Interviewer: A methionine lies exposed on a strand of YjfN, an uncharacterized protein from Escherichia coli O6:H1, and a nanobody is designed against the surface around it.

The target sequence: QSAEFASADCVTGLNEIGQISVSNISGDPQDVERIVALKADEQGASWYRIITMYEDQQPDNWRVQAILYA

The starting binder: DVQLVESGGGLVQAGGSLRLSCAASGFTSDDFYEYWGRQAPGKGREWVSGILGDGSNPAYAKSVKGRFTISRDNAKNTLYLQMNNLKPEDTALYYCARYTFGSGPRTYWGQGTQVTVSS

Computed backbone of the complex, before any changes:
């Protein structure tokens, strides 16, 4: 069971429990969110919100930062 | 149909400035990440700068930090890249992209606008 994406409107009432940075994500957008959701779930989060995405010096190799919520 | 259309490219001398625009239409989700990439002739594409759809959390590649500024006008659904102190190395086709979050995430691409910086 994986944490779910939270839109900006949805996070107002949620309890922020941390932030993660996930590097070396290779693939398409579905791979990005699948991997971020798994990492968020490992931290005990029910929700995540991606706040930064950038390619890390190679095409299709992403670094993502996300806020985690309970 | 969704569409991203870049404009504002052109020929400029080194040290000069340009502002690129990316007008988005047809999108229904408010949960997205938008970014600028560029591709010089004979090279792979390079991520330049990105921002969340609400205009928060701008980020920049090391090669452009301090010279370029990304922003959005959400009323116009338009992404901007203010490019200052341009260098010949900035010469490239600049394109915008939108990554939509949530159920069925997907990236959409514009056609690009050419920026040429003469020495």
């Amino acid at each position: 069971q994986s944490a779910e994406f939270a839109s900006a409107d949805c996070v107002t009432g949620l309890n922020e429990i941390g932030q993660i940075s996930v590097s070396n994500i290779s693939g398409d957008p579905q791979d990005v969110e699948r991997i971020v959701a798994l990492k968020a779930d490992e931290q005990g989060a029910s929700w995540y919100r991606i706040i930064t995405m950038y390619e890390d010096q190679q095409p299709d190799n992403w670094r993502v930062q996300a806020i985690l919520y309970a | 149909d969704v569409q991203l259309v870049e404009s504002g490219g052109g020929l400029v001398q080194a040290g000069g400035s340009l502002r690129l625009s990316c007008a988005a239409s047809g999108f229904t989700s408010d949960d997205f990440y938008e970014y600028w990439g560029r591709q010089a002739p004979g090279k792979g594409r390079e991520w330049v700068s990105g921002i969340l759809g609400d205009g928060s959390n701008p980020a920049y590649a090391k090669s452009v930090k301090g010279r370029f500024t990304i922003s959005r006008d959400n009323a116009k659904n338009t992404l901007y890249l203010q490019m200052n102190n341009l260098k010949p190395e900035d010469t490239a086709l600049y394109y915008c992209a939108r990554y939509t979050f949530g159920s069925g995430p997907r990236t959409y691409w514009g056609q690009g606008t050419q920026v040429t910086v003469s020495s």

How do they meet?

Designer: Every structure and binding effect here is computed rather than measured. Numbering each chain sequentially, with no antibody scheme, that methionine is target Met53. The binder surrounds it with Tyr33 from its CDR1 loop and Tyr99 and Phe101 from CDR3, while CDR2 rests on target Ile51.

Interviewer: Binder Pro105, in CDR3, lies against target Pro29, Gln30 and Glu33. Which way does binding move with P105Y?

Designer: Neither way, by prediction, so the starting design remains our baseline. Tyrosine keeps target Gln30 and Glu33 and trades Pro29 for Arg34, apparently an even exchange.

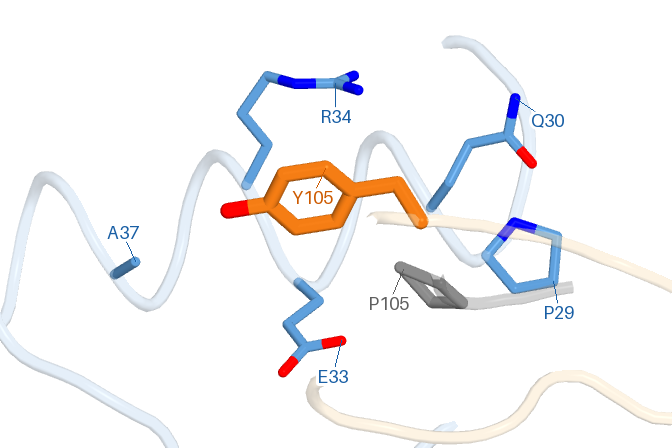
P105Y, with the old side chain gray, the new one orange, and target Pro29, Gln30, Glu33 and Arg34 blue. The close-ups each come from a single predicted structure, whose polar contacts are dashed; a bond that most other predictions lack is treated as absent in the text.

Interviewer: Binder Tyr99 touches target Pro29, Glu33 and Met53, and hydrogen-bonds to the Pro29 backbone. Is Y99R likely to be harmful?

Designer: Yes, it is predicted to weaken binding, and tyrosine stays. No reliable structure emerges, but a flexible, charged arginine probably makes a poor substitute for a ring lying against proline and methionine.

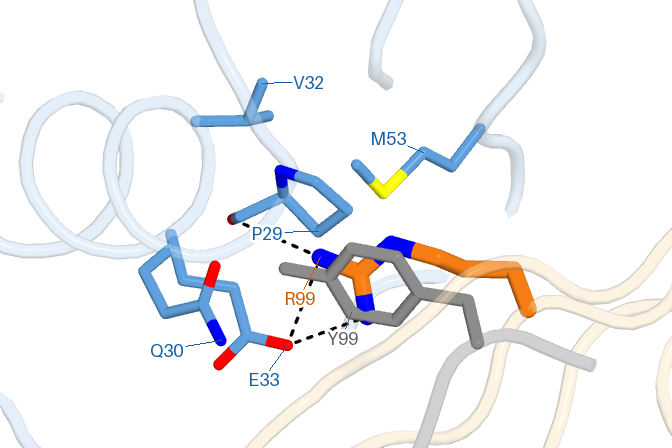
Y99R beside target Pro29, Glu33 and Met53.

Interviewer: Binder Thr107, in CDR3, only grazes target Pro29. T107Y: keep or toss?

Designer: Either, as predicted binding is about the same, so the baseline stands. Tyrosine reaches target Pro29, Glu55 and Trp62, but the binder shifts and its Tyr33 loses hold of target Met53. The gains and losses may cancel.

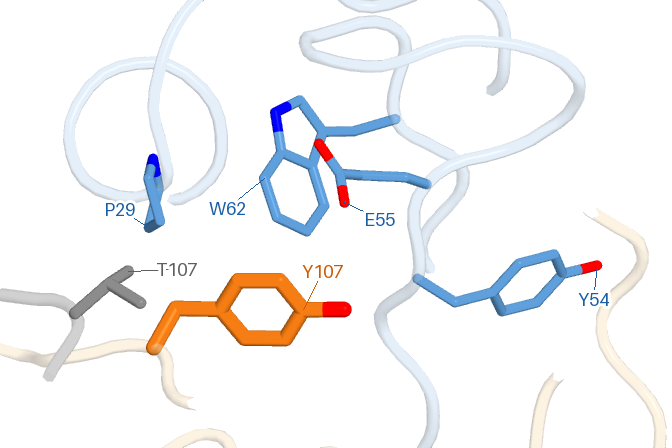
T107Y beside target Pro29, Tyr54, Glu55 and Trp62.

Interviewer: Binder Asp31, in CDR1, rests against target loop residues Phe5 and Ser7. Would D31L mature affinity?

Designer: No, it sharply erodes predicted affinity and is dropped. The candidate cannot be placed with confidence, so contacts offer no explanation. This spot may prefer a small polar or charged group.

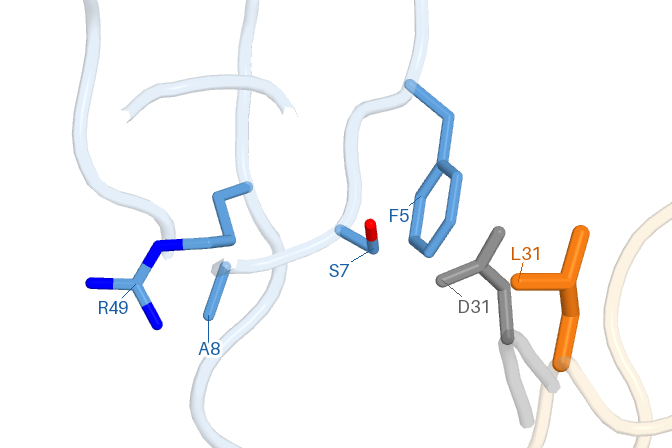
D31L beside target Phe5, Ser7, Ala8 and Arg49.

Interviewer: Back to binder Thr107 and its light touch on target Pro29. Up, down or flat for T107F?

Designer: Predicted binding goes down, so threonine stays. Phenylalanine meets target Met53 and Trp62, but the binder moves. Its Asp31 leaves target Phe5 and Ser7, and its Tyr33 loses the hydrogen bond to the Met53 backbone. Both rings at 107 seem to disturb the fit, though why tyrosine fares better is unclear.

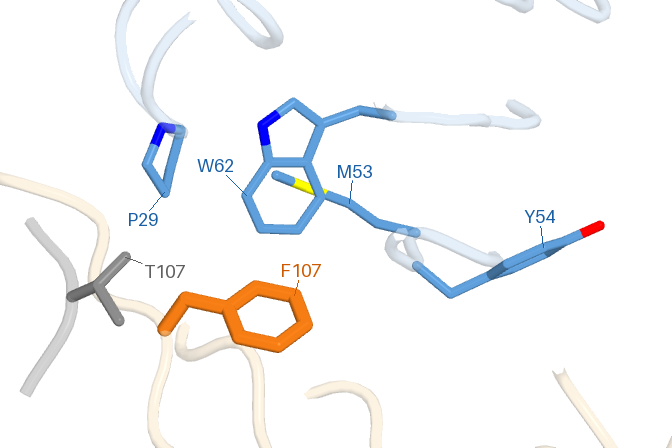
T107F beside target Pro29, Met53, Tyr54 and Trp62.

Interviewer: P105T replaces the binder proline that sits on target Pro29, Gln30 and Glu33. In which direction does binding change?

Designer: No real change is predicted, and the baseline holds. Threonine only brushes target Gln30 and Glu33, and the binder shifts, bringing its Tyr33 and Tyr35 onto target Pro29. The proline's packing therefore looks replaceable.

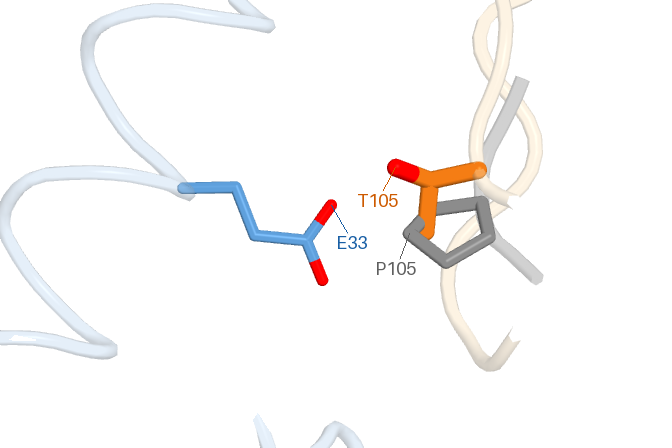
P105T near target Glu33, with the old binder laid onto the new pose.

Interviewer: Binder Asn57, in CDR2, contacts target Ile51. Is N57M likely to hurt?

Designer: No, it is predicted to be neutral and isn't carried forward. Methionine lies against target Thr52 instead, and swapping one strand neighbour for the next probably adds little.

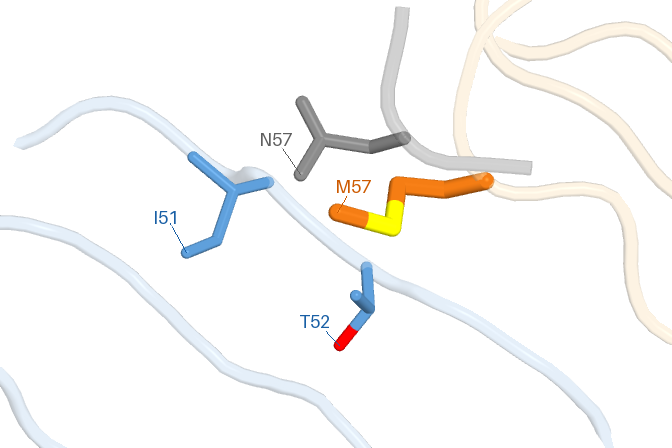
N57M beside target Ile51 and Thr52.

Interviewer: Binder Leu52, also in CDR2, touches target Ile51 too. Keep or toss L52F?

Designer: Keep. Predicted binding improves greatly, and this becomes the baseline. Phenylalanine spreads across target Ile50, Ile51, Thr52 and Met53. Its broad, flat ring likely covers the strand better than leucine does, outweighing losses such as the salt bridge from binder Arg45 to target Asp60.

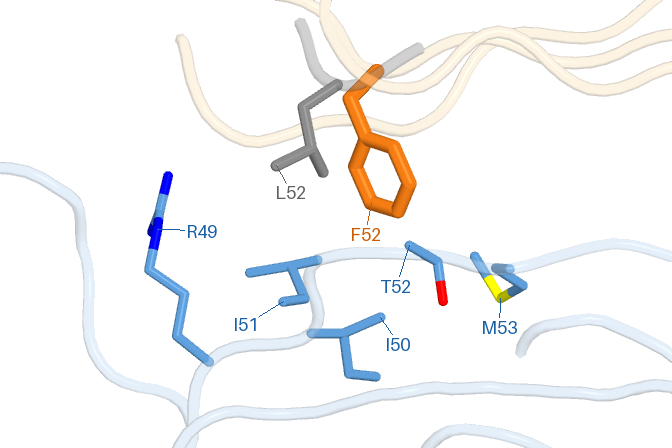
L52F beside target Arg49, Ile50, Ile51, Thr52 and Met53.

Interviewer: Binder Phe101 nestles among target Phe5, Glu33, Ile50 and Met53. Does F101M count as affinity maturation?

Designer: No, computed affinity falls steeply, and phenylalanine stays. There is no trustworthy pose to inspect. I infer that this largely hydrophobic patch needs the shape and rigidity of a ring, which methionine lacks.

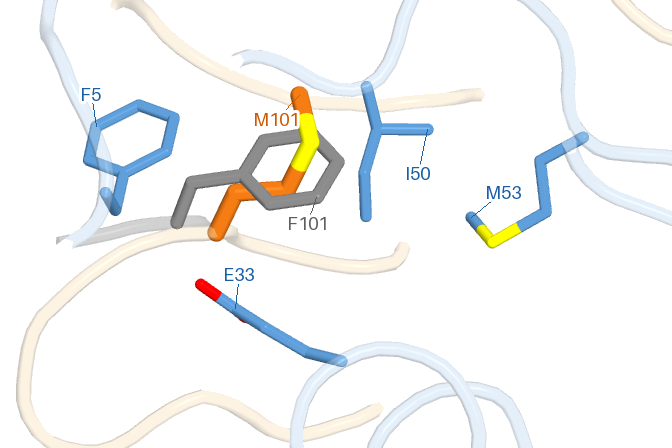
F101M among target Phe5, Glu33, Ile50 and Met53.

Interviewer: Take F52L/T100V/P105G. In the baseline, binder Phe52 spans target Ile50 through Met53, binder Thr100 has no lasting contact, and binder Pro105 now just skims target Gln30 and Glu33. Up, down or flat?

Designer: Flat, in the prediction, so the baseline is unchanged. Leucine retreats to target Ile51 alone, while the backbones of binder Gly105 and Gly102 gain hydrogen bonds to target Gln30 and Glu33, respectively. The CDR3 mutations may together be making up for the lost ring.

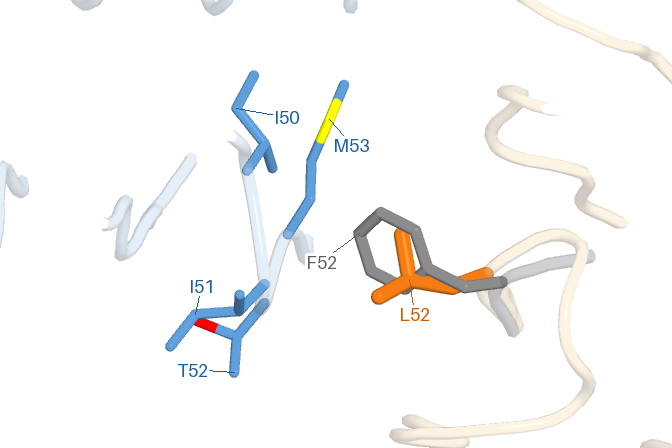
F52L beside target Ile50, Ile51, Thr52 and Met53.

Interviewer: Binder Arg106, like Thr100, has no stable partner, and Pro105 has that faint contact with target Gln30 and Glu33. Which direction for T100L/P105G/R106P?

Designer: Upward. Modelled binding improves, and all three mutations join the baseline. The new residues scarcely reach the target, Leu100 at its Glu33 and the others at its Gln30, but the binder's Gly102 backbone again bonds to Glu33. Flexible glycine and rigid proline may reshape the loop to present its backbone better, although no single mutation can take the credit.

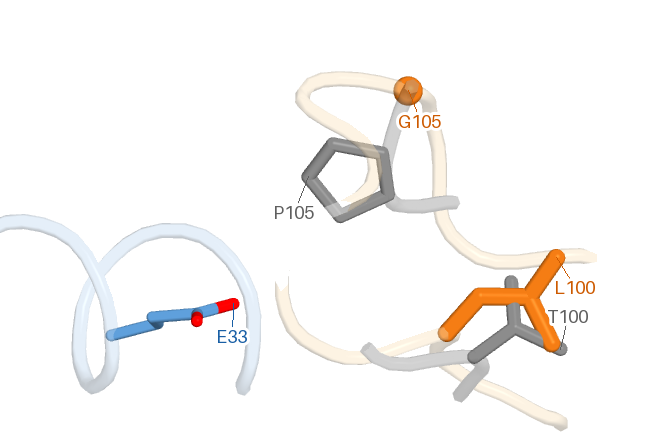
P105G and T100L near target Glu33.

Interviewer: Binder Asp31 now touches target Phe5, hydrogen-bonds to the Ala8 backbone and forms a salt bridge with Arg49. Is D31V likely to do harm?

Designer: Yes, weaker binding is expected, so aspartate stays. Valine contacts target Phe5 and Ser7, but its side chain can make neither polar interaction. With leucine also losing here, the carboxylate seems to be what matters.

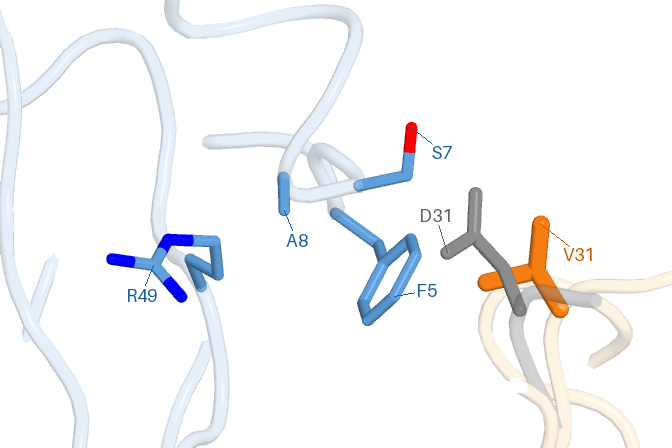
D31V beside target Phe5, Ser7, Ala8 and Arg49.

Interviewer: F52M replaces the binder ring covering target Ile50 through Met53. Keep or toss?

Designer: Either, since predicted binding hardly moves, and the baseline retains phenylalanine. Methionine covers target Ile50, Ile51 and Thr52, and binder Asn57 also picks up Thr52. Reach along the strand, which leucine lacks, may matter more here than aromaticity.

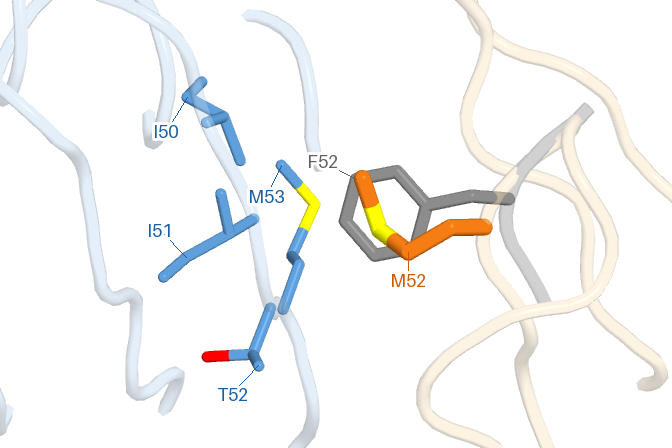
F52M beside target Ile50, Ile51, Thr52 and Met53.

Interviewer: Binder Thr107 now makes only glancing contact with target Asp28. Would T107S be an affinity-maturing mutation?

Designer: Yes, predicted affinity rises, and serine enters the baseline. It has no persistent target contact, and no other contacts change, so they don't explain the gain. Removing threonine's methyl group might let the loop settle more easily.

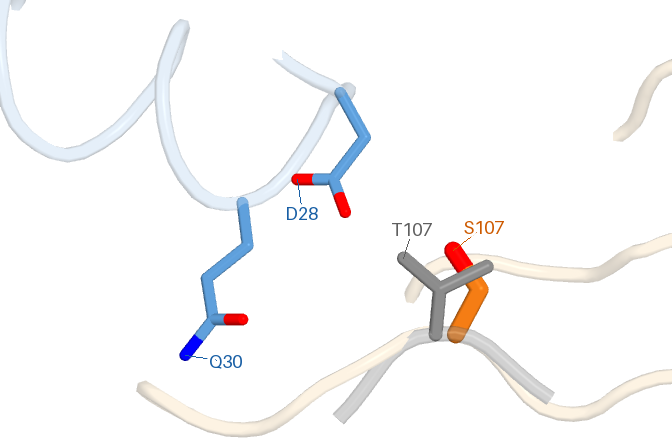
T107S near target Asp28 and Gln30.

Interviewer: Which candidate comes out best overall?

Designer: The one carrying L52F/T100L/P105G/R106P/T107S. It is predicted to bind far better than the start, with a confidently modelled interface.

Its sequence: DVQLVESGGGLVQAGGSLRLSCAASGFTSDDFYEYWGRQAPGKGREWVSGIFGDGSNPAYAKSVKGRFTISRDNAKNTLYLQMNNLKPEDTALYYCARYLFGSGGPSYWGQGTQVTVSS

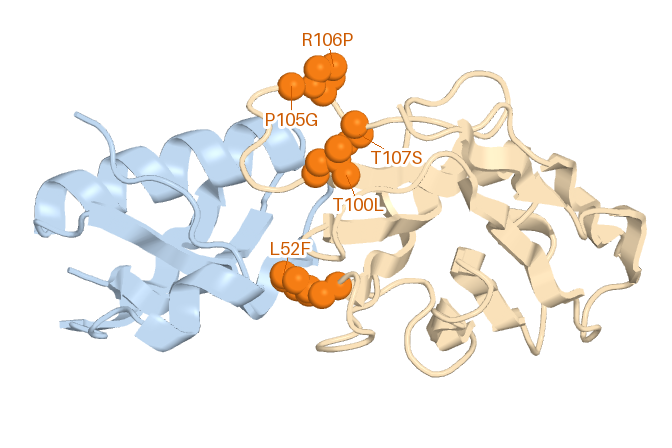
The whole final complex, with the target pale blue, the binder pale orange and the side chains that differ from the start as orange spheres.

Interviewer: So what does this target want from a binder?

Designer: The predictions favor aromatic cover over its strands and the neighbouring helix. Binder Tyr33 and Phe101 flank target Met53, binder Tyr99 lies on target Pro29, Gln30 and Glu33, and the binder's framework Trp47 meets target Tyr54, Glu55 and Trp62. Binder position 52 does best with a hydrophobic side chain that stretches along the strand, either phenylalanine or methionine.

They also favor aspartate at binder position 31, paired with target Arg49, and a CDR3 whose backbone hydrogen-bonds to target Gln30 and Glu33. The best loop combines Leu100, Gly105 and Pro106 with a small serine at 107. They argue against aliphatic residues at 31, arginine at 99 and methionine at 101, and against rings at 107, which add contacts of their own but displace the binder for no predicted gain.